The starting design is a nanobody modelled against an RND transporter from Bordetella.

Target sequence: MGFSRKLGSTFAMTTAMAVVSLATPMAFAQQASASGEVRRIDPAAGTVTIKHDAIAALDLPAMTLVYQAEPKLLADIKAGDKVSFTATRKDGRYIVTAISK

Starting nanobody: EVQLVESGGGLVQAGGSLRLFCAASGFTLGGKPSAWLRQAPGKRREWVALIEDDGRTSYADSVKDRFTISRDNAKNTVSLQMNSLKPEDTAIYFCARLDDGNRMLWGQGTQVTVSS

Predicted structure:
């Protein structure tokens, strides 16, 4: 008894979502890593001032800029230190999310 | 309400000059860096000129020696003098400035169109 004709056209298909809605650009937060020199730290205010090279992903030229940072990230950082850091922009503010010498 | 308003844009022939102005209301420009950026159609926004809190200026290579940023603290304005304009300078120009809470504020932009 065979009904052998498969019907397969199968199609396992697909996903389509190919939609690509990717329209999105990007879903990532505007975030970038950079290096610079610490010019001032204010742990009580939760800020660190860094002189850095241009950071194109954040629309920043080479400049000295005050960043917000959780105070615990600044515990071992002092003015004059050369640092590598990661920053993001949220609601118009620039925030350091990681920083190390 | 805190605002930045740019003005001075328009249509100009290649080789001409324009001067843009950025006026701030609701806060004083002194003491914080101010910048001009621009965005041409289909391109990413790029920095053009910066004046820092101590008055030092810097420029993108593409406009160096043609553009001059200046700040007048008494009038609470920043301006951009643009000389020797080229069609490639056609863009929307934005003034940007950090406020006292370190938020970057932007104006709505002013269109500059350089015809050849």
């Amino acid at each position: 008894m065979g009904f052998s004709r498969k019907l397969g056209s199968t199609f396992a298909m697909t996903t389509a979502m190919a939609v690509v809605s990717l329209a999105t650009p990007m879903a990532f937060a505007q975030q970038a890593s950079a290096s610079g020199e610490v010019r001032r730290i204010d742990p009580a205010a939760g800020t660190v001032t860094i002189k850095h090279d241009a950071i194109a992903a954040l629309d920043l030229p080479a400049m000295t800029l005050v960043y917000q940072a959780e105070p615990k990230l600044l515990a071992d950082i002092k003015a004059g230190d050369k640092v590598s850091f990661t920053a993001t922009r949220k609601d118009g503010r620039y925030i350091v999310t990681a920083i190390s010498k | 309400e805190v605002q930045l308003v740019e003005s001075g844009g328009g249509l100009v022939q290649a080789g001409g000059s324009l001067r843009l102005f950025c006026a701030a209301s609701g806060f004083t420009l002194g003491g914080k860096p101010s910048a001009w950026l621009r965005q041409a159609p289909g391109k990413r926004r790029e920095w053009v000129a910066l004046i820092e809190d101590d008055g030092r200026t810097s420029y993108a290579d593409s406009v160096k020696d043609r553009f001059t940023i200046s700040r007048d603290n008494a009038k609470n304005t920043v301006s951009l003098q643009m000389n020797s304009l080229k069609p490639e300078d056609t863009a929307i120009y934005f003034c940007a400035r950090l406020d006292d809470g370190n938020r970057m504020l932007w104006g709505q932009g002013t269109q500059v169109t350089v015809s050849s």

All structures and outcomes here come from computation, not from an assay. Numbering is sequential along each chain, rather than by an antibody scheme.

The nanobody sits across two stretches of the target, Asp59 to Val66 and Arg89 to Tyr94. In its framework, Arg45 forms a salt bridge with target Asp59, and Trp47 rests on target Pro61. Pro33 of CDR1 meets target Met63. In CDR2, Leu50 covers target Pro61 and Met63, while Glu52 hydrogen-bonds to the backbone of target Thr64.

CDR3 spans both stretches. Leu98 contacts target Leu65, and Asn102 target Val66. Arg103 hydrogen-bonds to the backbone of target Asp91 and lies along target Gly92 and Arg93, close to the latter's positive charge. Met104 pairs backbones with target Gly92 and leans on target Tyr94.

Each mutant is built on and compared with the baseline, the best design so far. Residues belong to the nanobody unless marked as the target's.

## Mutant 1

Is predicted binding preserved in the P33N/S58G mutant?

Result: No, it is reduced. Pro33 lay against target Met63, Ser58 in CDR2 only grazed target Ala62, and the mutant cannot be placed reliably. Losing proline's rigid, nonpolar ring or adding a flexible glycine could be responsible.

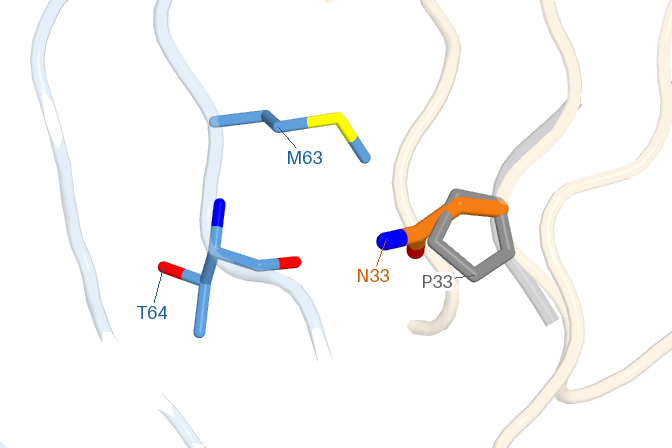
P33N near target Met63 and Thr64, overlaid on the earlier pose, with the old side chain gray, the new one orange and target residues blue. The close-ups each come from a single predicted structure, whose polar contacts are dashed; only those that persist from model to model count as bonds in the text.

## Mutant 2

Would you expect S58N/N102I to destabilise the complex?

Result: Yes, it is likely destabilised. Ser58 had little contact, while Asn102 rested on target Val66. Isoleucine might seem a natural partner for valine, but no dependable pose emerges, so the new contacts are unknown.

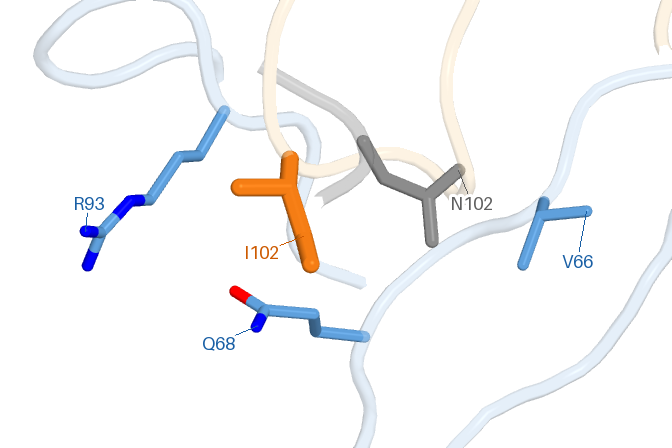
N102I with target Val66, Gln68 and Arg93.

## Mutant 3

Could L98E/N102S give the nanobody a tighter hold?

Result: No, the predicted hold is looser. The old side chains met target Leu65 and Val66, and the mutant's placement is uncertain. Putting a charge against leucine is plausibly costly, though the smaller Ser102 may contribute.

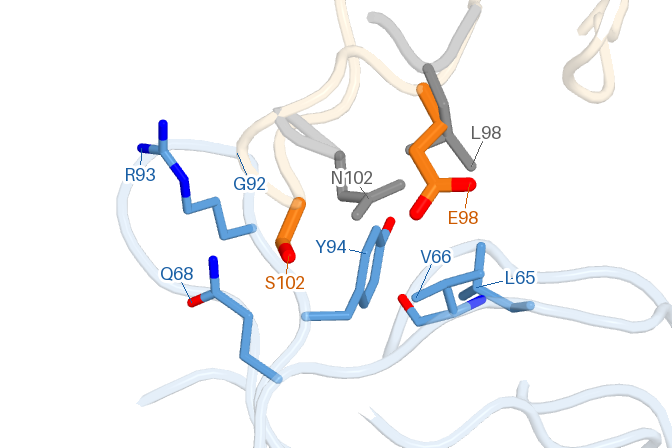
L98E/N102S overlaid on the earlier pose, near target Leu65, Val66, Arg93 and Tyr94.

## Mutant 4

Is P33T/G101E predicted to bind more poorly than the baseline?

Result: No, it is predicted to bind better and becomes the baseline. Gly101 in CDR3 hardly reached target Arg93, whereas Glu101 forms a salt bridge with it. Thr33 only brushes target Met63, framework Leu37 gains contact with target Asp59, and Arg103 loses its hydrogen bond to target Asp91. The charge pair is an appealing explanation, but it is not tested alone.

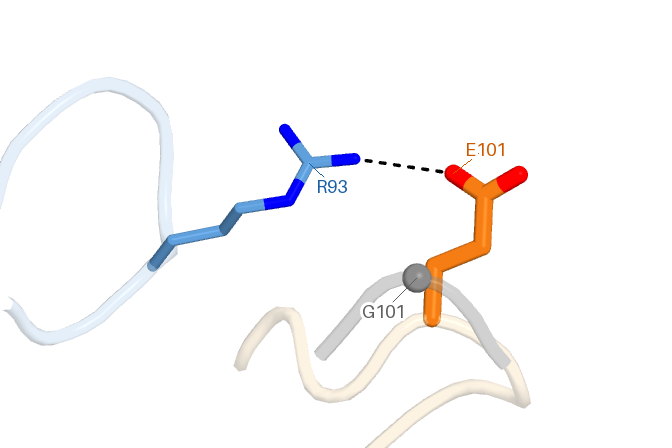
G101E with target Arg93.

## Mutant 5

Is the R56S/T57I version a better predicted binder than the baseline?

Result: Yes, it is better, and both mutations are kept. Neither CDR2 position contacts the target consistently, before or after. Nearby Glu52 now meets target Met63 and shows the hydrogen bond to target Thr64 seen at the start, suggesting an indirect effect on the loop.

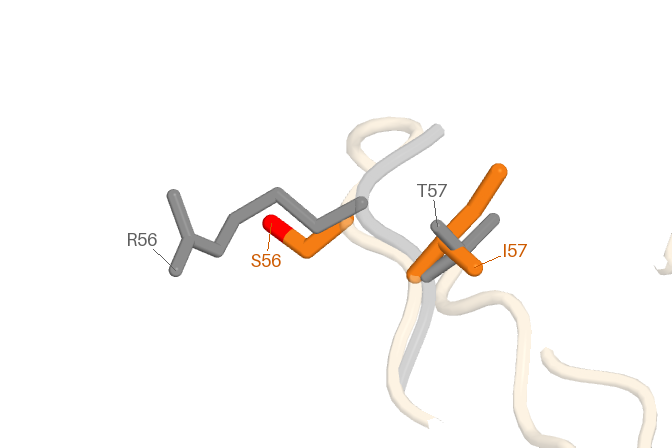
R56S/T57I, with the old nanobody overlaid on the new pose and no target residue close enough to draw.

## Mutant 6

Does predicted binding survive G31N/T33A?

Result: Yes, it is essentially preserved, and the baseline stays. Position 31 in CDR1 makes no lasting contact either way, and Ala33 skims target Met63 as threonine did. Leu50 picks up contact with that methionine, without a net benefit.

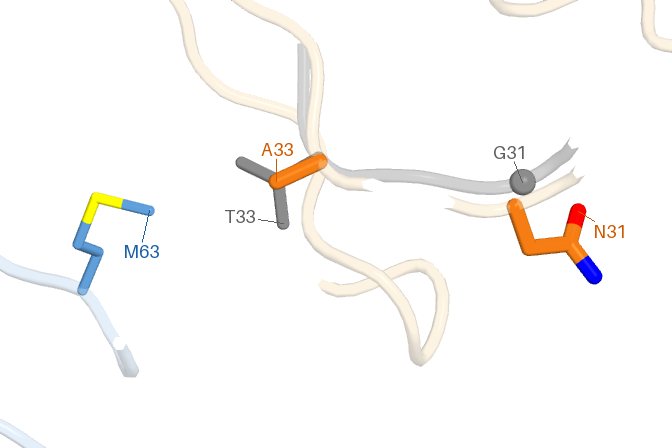
G31N/T33A with target Met63.

## Mutant 7

Would you expect N102P/R103S to destabilise the complex?

Result: Yes, it is likely destabilised severely. Asn102 contacted target Val66, and Arg103 target Gly92 and Arg93. No trustworthy pose remains. Serine removes a possible charge repulsion but also most of the side chain, and proline may distort CDR3.

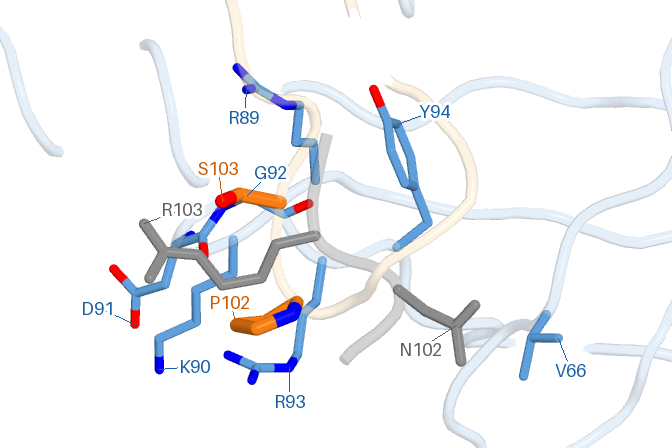
N102P/R103S overlaid on the earlier pose, near target Val66 and Arg89 through Tyr94.

## Mutant 8

Could R103W/M104N tighten the hold on the target?

Result: No, the predicted hold is far looser, with no clear placement. These residues lay along target Gly92, Arg93 and Tyr94. Tryptophan may fit poorly there, and polar asparagine is an unlikely substitute for methionine against an aromatic ring.

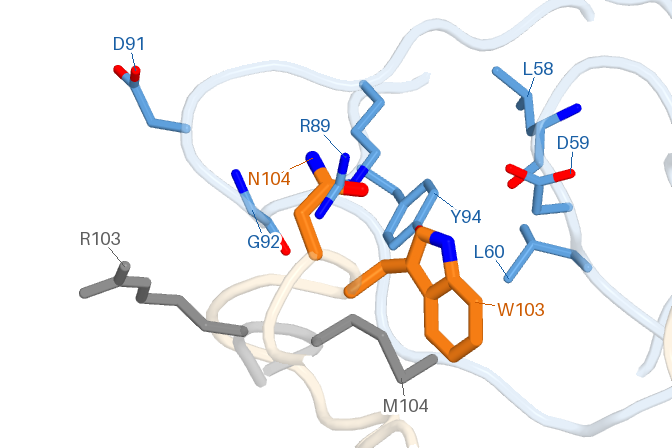
R103W/M104N overlaid on the earlier pose, near target residues including Arg89, Asp91, Gly92 and Tyr94.

## Mutant 9

Is T33A/E101D a poorer predicted binder than the baseline?

Result: No, it is a better one and becomes the baseline. Ala33 still just brushes target Met63, and Leu50 again gains contact there. Glu101 had a salt bridge and a backbone hydrogen bond to target Arg93, which the shorter Asp101 scarcely reaches in this model. T33A brought no net gain alongside G31N, so aspartate may matter, but its contacts do not explain the improvement.

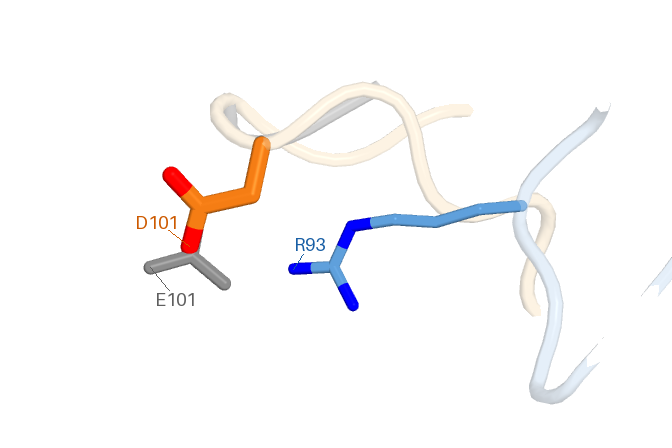
E101D with target Arg93.

## Mutant 10

Does D101Y/R103I beat the baseline in predicted binding?

Result: No, it is much poorer, and its position on the target is unresolved. Asp101 sat at the edge of target Arg93, with Arg103 along target Gly92 and Arg93. Losing the negative charge near that arginine, or the long side chain beside it, could explain the drop.

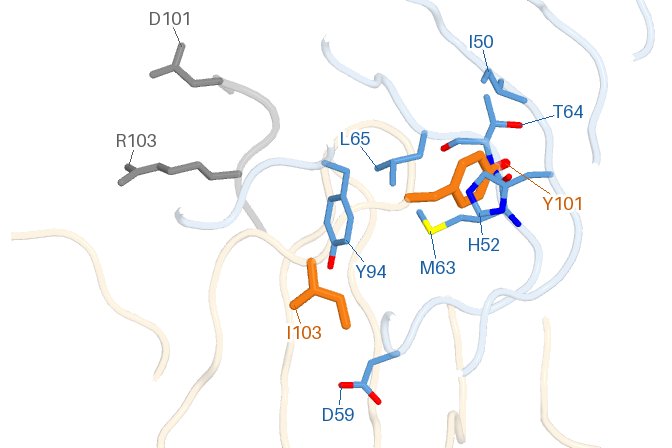
D101Y/R103I overlaid on the earlier pose, near target residues including Met63, Thr64, Leu65 and Tyr94.

## Mutant 11

Is predicted binding preserved with L50M/E52L?

Result: No, it is greatly reduced, and no reliable pose is found. Leu50 covered target Pro61 and Met63, while Glu52 met target Met63 and bonded to target Thr64. A leucine side chain cannot make that hydrogen bond, and methionine at 50 may fit differently.

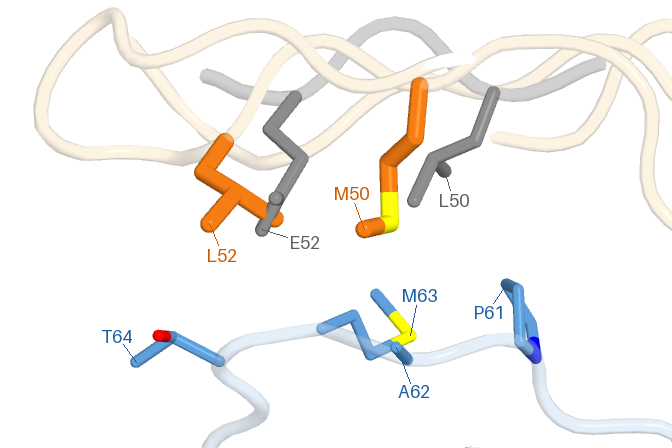
L50M/E52L with target Pro61, Ala62, Met63 and Thr64.

## Mutant 12

Would you expect L50V/R103V to make the complex less stable?

Result: Yes, it is likely less stable. Val50 keeps contact with target Pro61 but no longer reaches target Met63. Val103 still lies against target Gly92 and Arg93, without the like charge. The lost methionine contact is a plausible cause, although the mutations are not separated.

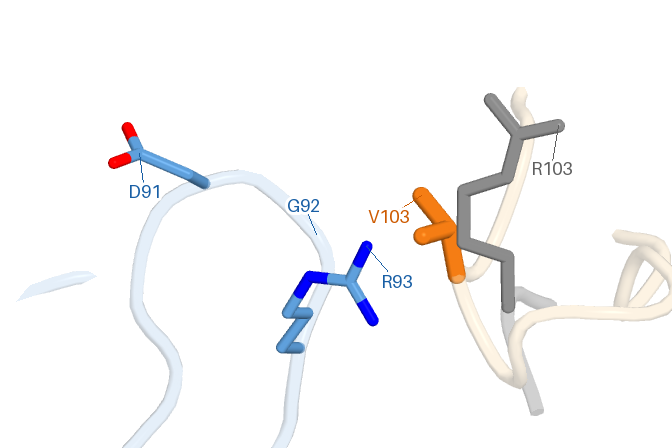
R103V with target Asp91, Gly92 and Arg93.

## Mutant 13

Could E52R/M104F give a firmer grip?

Result: No, the predicted grip is much weaker, and the pose is uncertain. Arginine reverses the charge that faced the backbone of target Thr64. Phenylalanine puts a rigid ring where flexible Met104 met target Tyr94, which might disturb the backbone pairing with target Gly92.

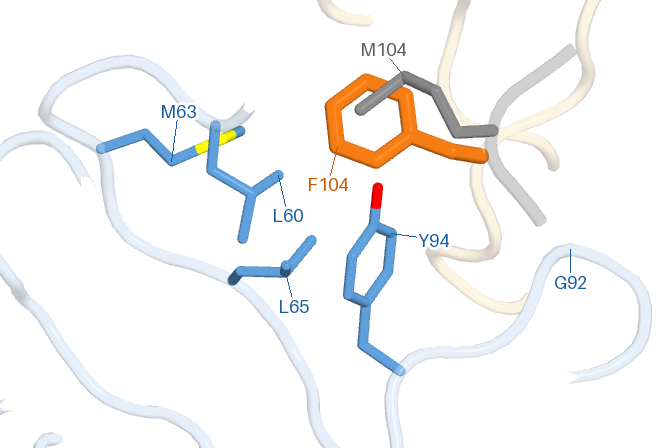
M104F with target Leu60, Met63, Leu65, Gly92 and Tyr94.

## Mutant 14

Is K32R/D100P expected to bind more poorly than the baseline?

Result: No, it is expected to bind better, and both mutations carry forward. Neither position 32 in CDR1 nor 100 in CDR3 makes a persistent target contact, before or after. Proline may steady CDR3, but the contacts offer no direct explanation.

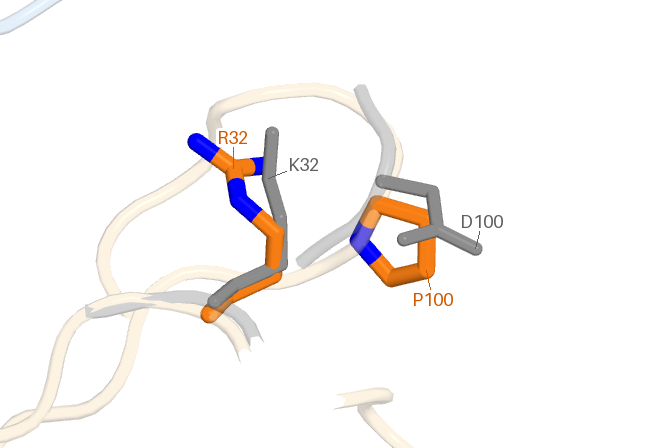
K32R/D100P, with no target residue close enough to draw.

## Mutant 15

Is the E52Y/M104F version the better predicted binder?

Result: No, it is far poorer and has no convincing placement. Tyrosine replaces the carboxylate bonded to target Thr64. In this baseline, Met104 also makes a backbone hydrogen bond to target Arg89, besides meeting target Gly92 and Tyr94. Either ring may be too bulky.

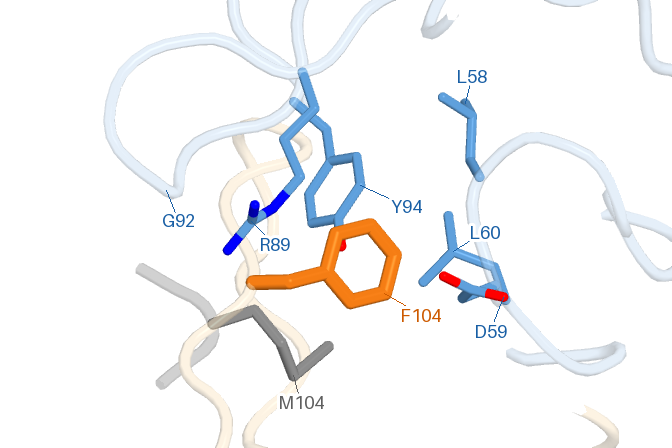
M104F overlaid on the earlier pose, near target residues including Leu60, Arg89, Gly92 and Tyr94.

## Mutant 16

Does E52N/L98F preserve predicted binding?

Result: No, it is sharply reduced. Asn52 keeps the hydrogen bond to target Thr64 and leans on that residue instead of target Met63. Phe98 reaches beyond target Leu65 to target Met63 and Tyr94, while framework Trp106 loses contact with target Asp59. The larger ring may shift the nanobody, or Glu52's charge or length may matter. Broader contact need not mean a better fit.

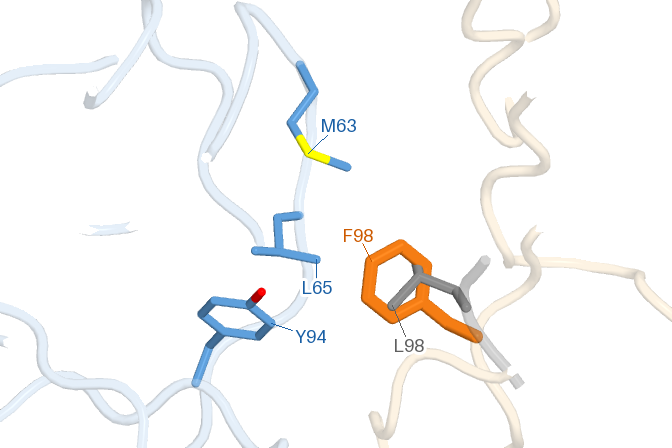
L98F with target Met63, Leu65 and Tyr94.

## Mutant 17

Would you expect L50W/R103Q to destabilise the complex?

Result: Yes, it is likely much less stable, with no dependable pose. Tryptophan may crowd target Pro61 and Met63, where leucine fitted. Glutamine also shortens and neutralises the side chain along target Gly92 and Arg93, so the cause remains open.

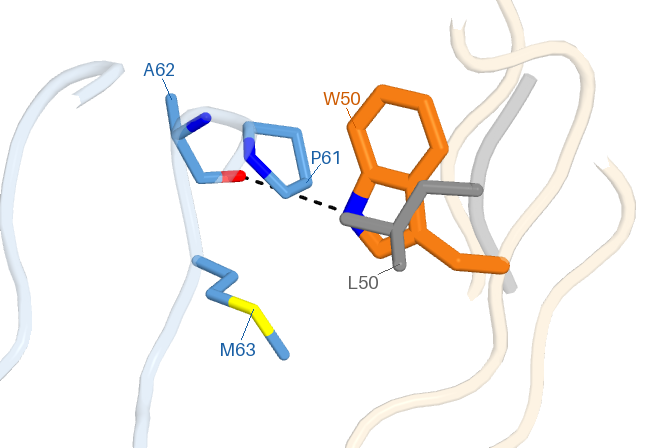
L50W with target Pro61, Ala62 and Met63.

## Mutant 18

Could E52Y/D101W strengthen the hold?

Result: No, the predicted hold is far looser, and the mutant cannot be positioned with confidence. Glu52 bonded to target Thr64, and in this baseline Asp101 has both a salt bridge and a backbone hydrogen bond to target Arg93. Replacing both acids with bulky rings probably disrupts these polar contacts.

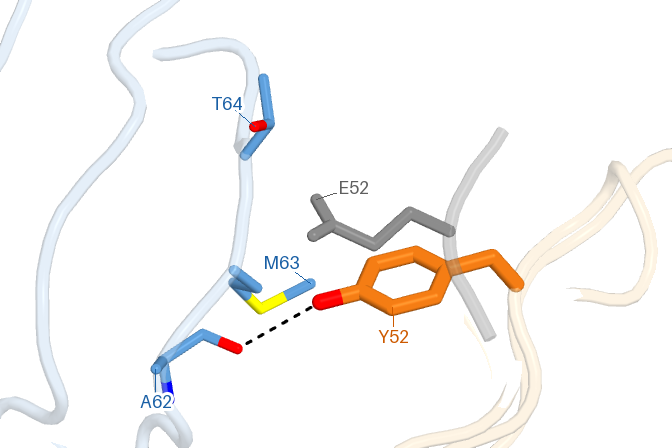
E52Y with target Ala62, Met63 and Thr64.

## Mutant 19

Is A33I/N102D a poorer predicted binder than the baseline?

Result: Yes, it is poorer. Ile33 sits against target Met63, which alanine only grazed, and Asp102 keeps asparagine's contact with target Val66. A charge beside valine may be costly, but the contacts alone do not account for the decline.

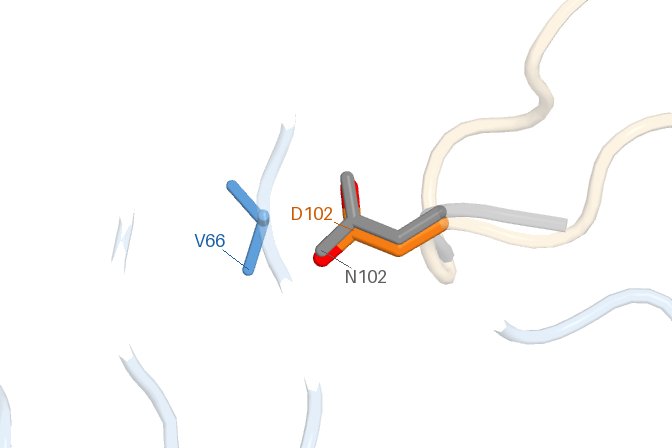
N102D with target Val66.

## The best design and what the target wants

Mutant 14 is the best overall, with a confidently modelled interface and far better predicted binding than the start. It carries K32R/P33A/R56S/T57I/D100P/G101D.

Final nanobody: EVQLVESGGGLVQAGGSLRLFCAASGFTLGGRASAWLRQAPGKRREWVALIEDDGSISYADSVKDRFTISRDNAKNTVSLQMNSLKPEDTAIYFCARLDPDNRMLWGQGTQVTVSS

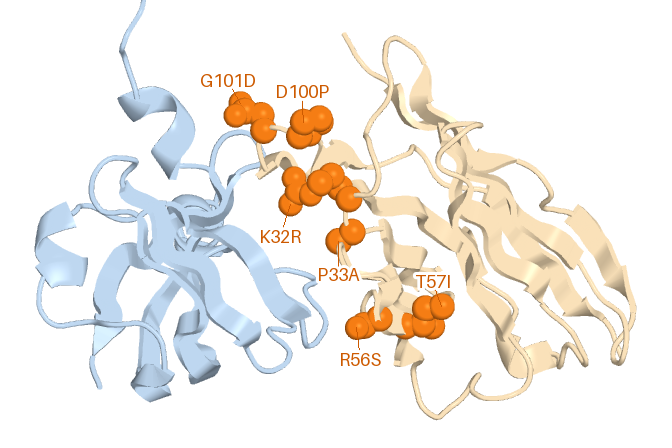
The final complex, with the target pale blue, the nanobody pale orange and side chains that differ from the start as orange spheres.

Every mutant changes two positions, so preferences at single positions are inferences.

Along the first target stretch, the predictions favor medium-sized hydrophobic side chains: Leu50 on target Pro61 and Met63, and Leu98 on target Leu65. They also favor Glu52, bonded to the backbone of target Thr64, and neutral Asn102 beside target Val66. Framework Leu37, Arg45 and Trp106 meet target Asp59, and Trp47 covers target Pro61, though none of these was varied.

Along the second stretch, they favor an acid at 101, preferably aspartate, facing target Arg93. Flexible Met104 suits target Tyr94 while its backbone bonds to target Arg89 and Gly92. Arg103 is worth keeping despite the nearby like charge, since every mutant replacing it fares worse.

The predictions argue against aromatic replacements at 50, 52, 98, 101, 103 and 104, a shorter side chain at 50, and acids at 98 or 102. The gains come with an acid at 101, a small residue at 33, and changes at loop positions 32, 56, 57 and 100 that leave the main contacts in place.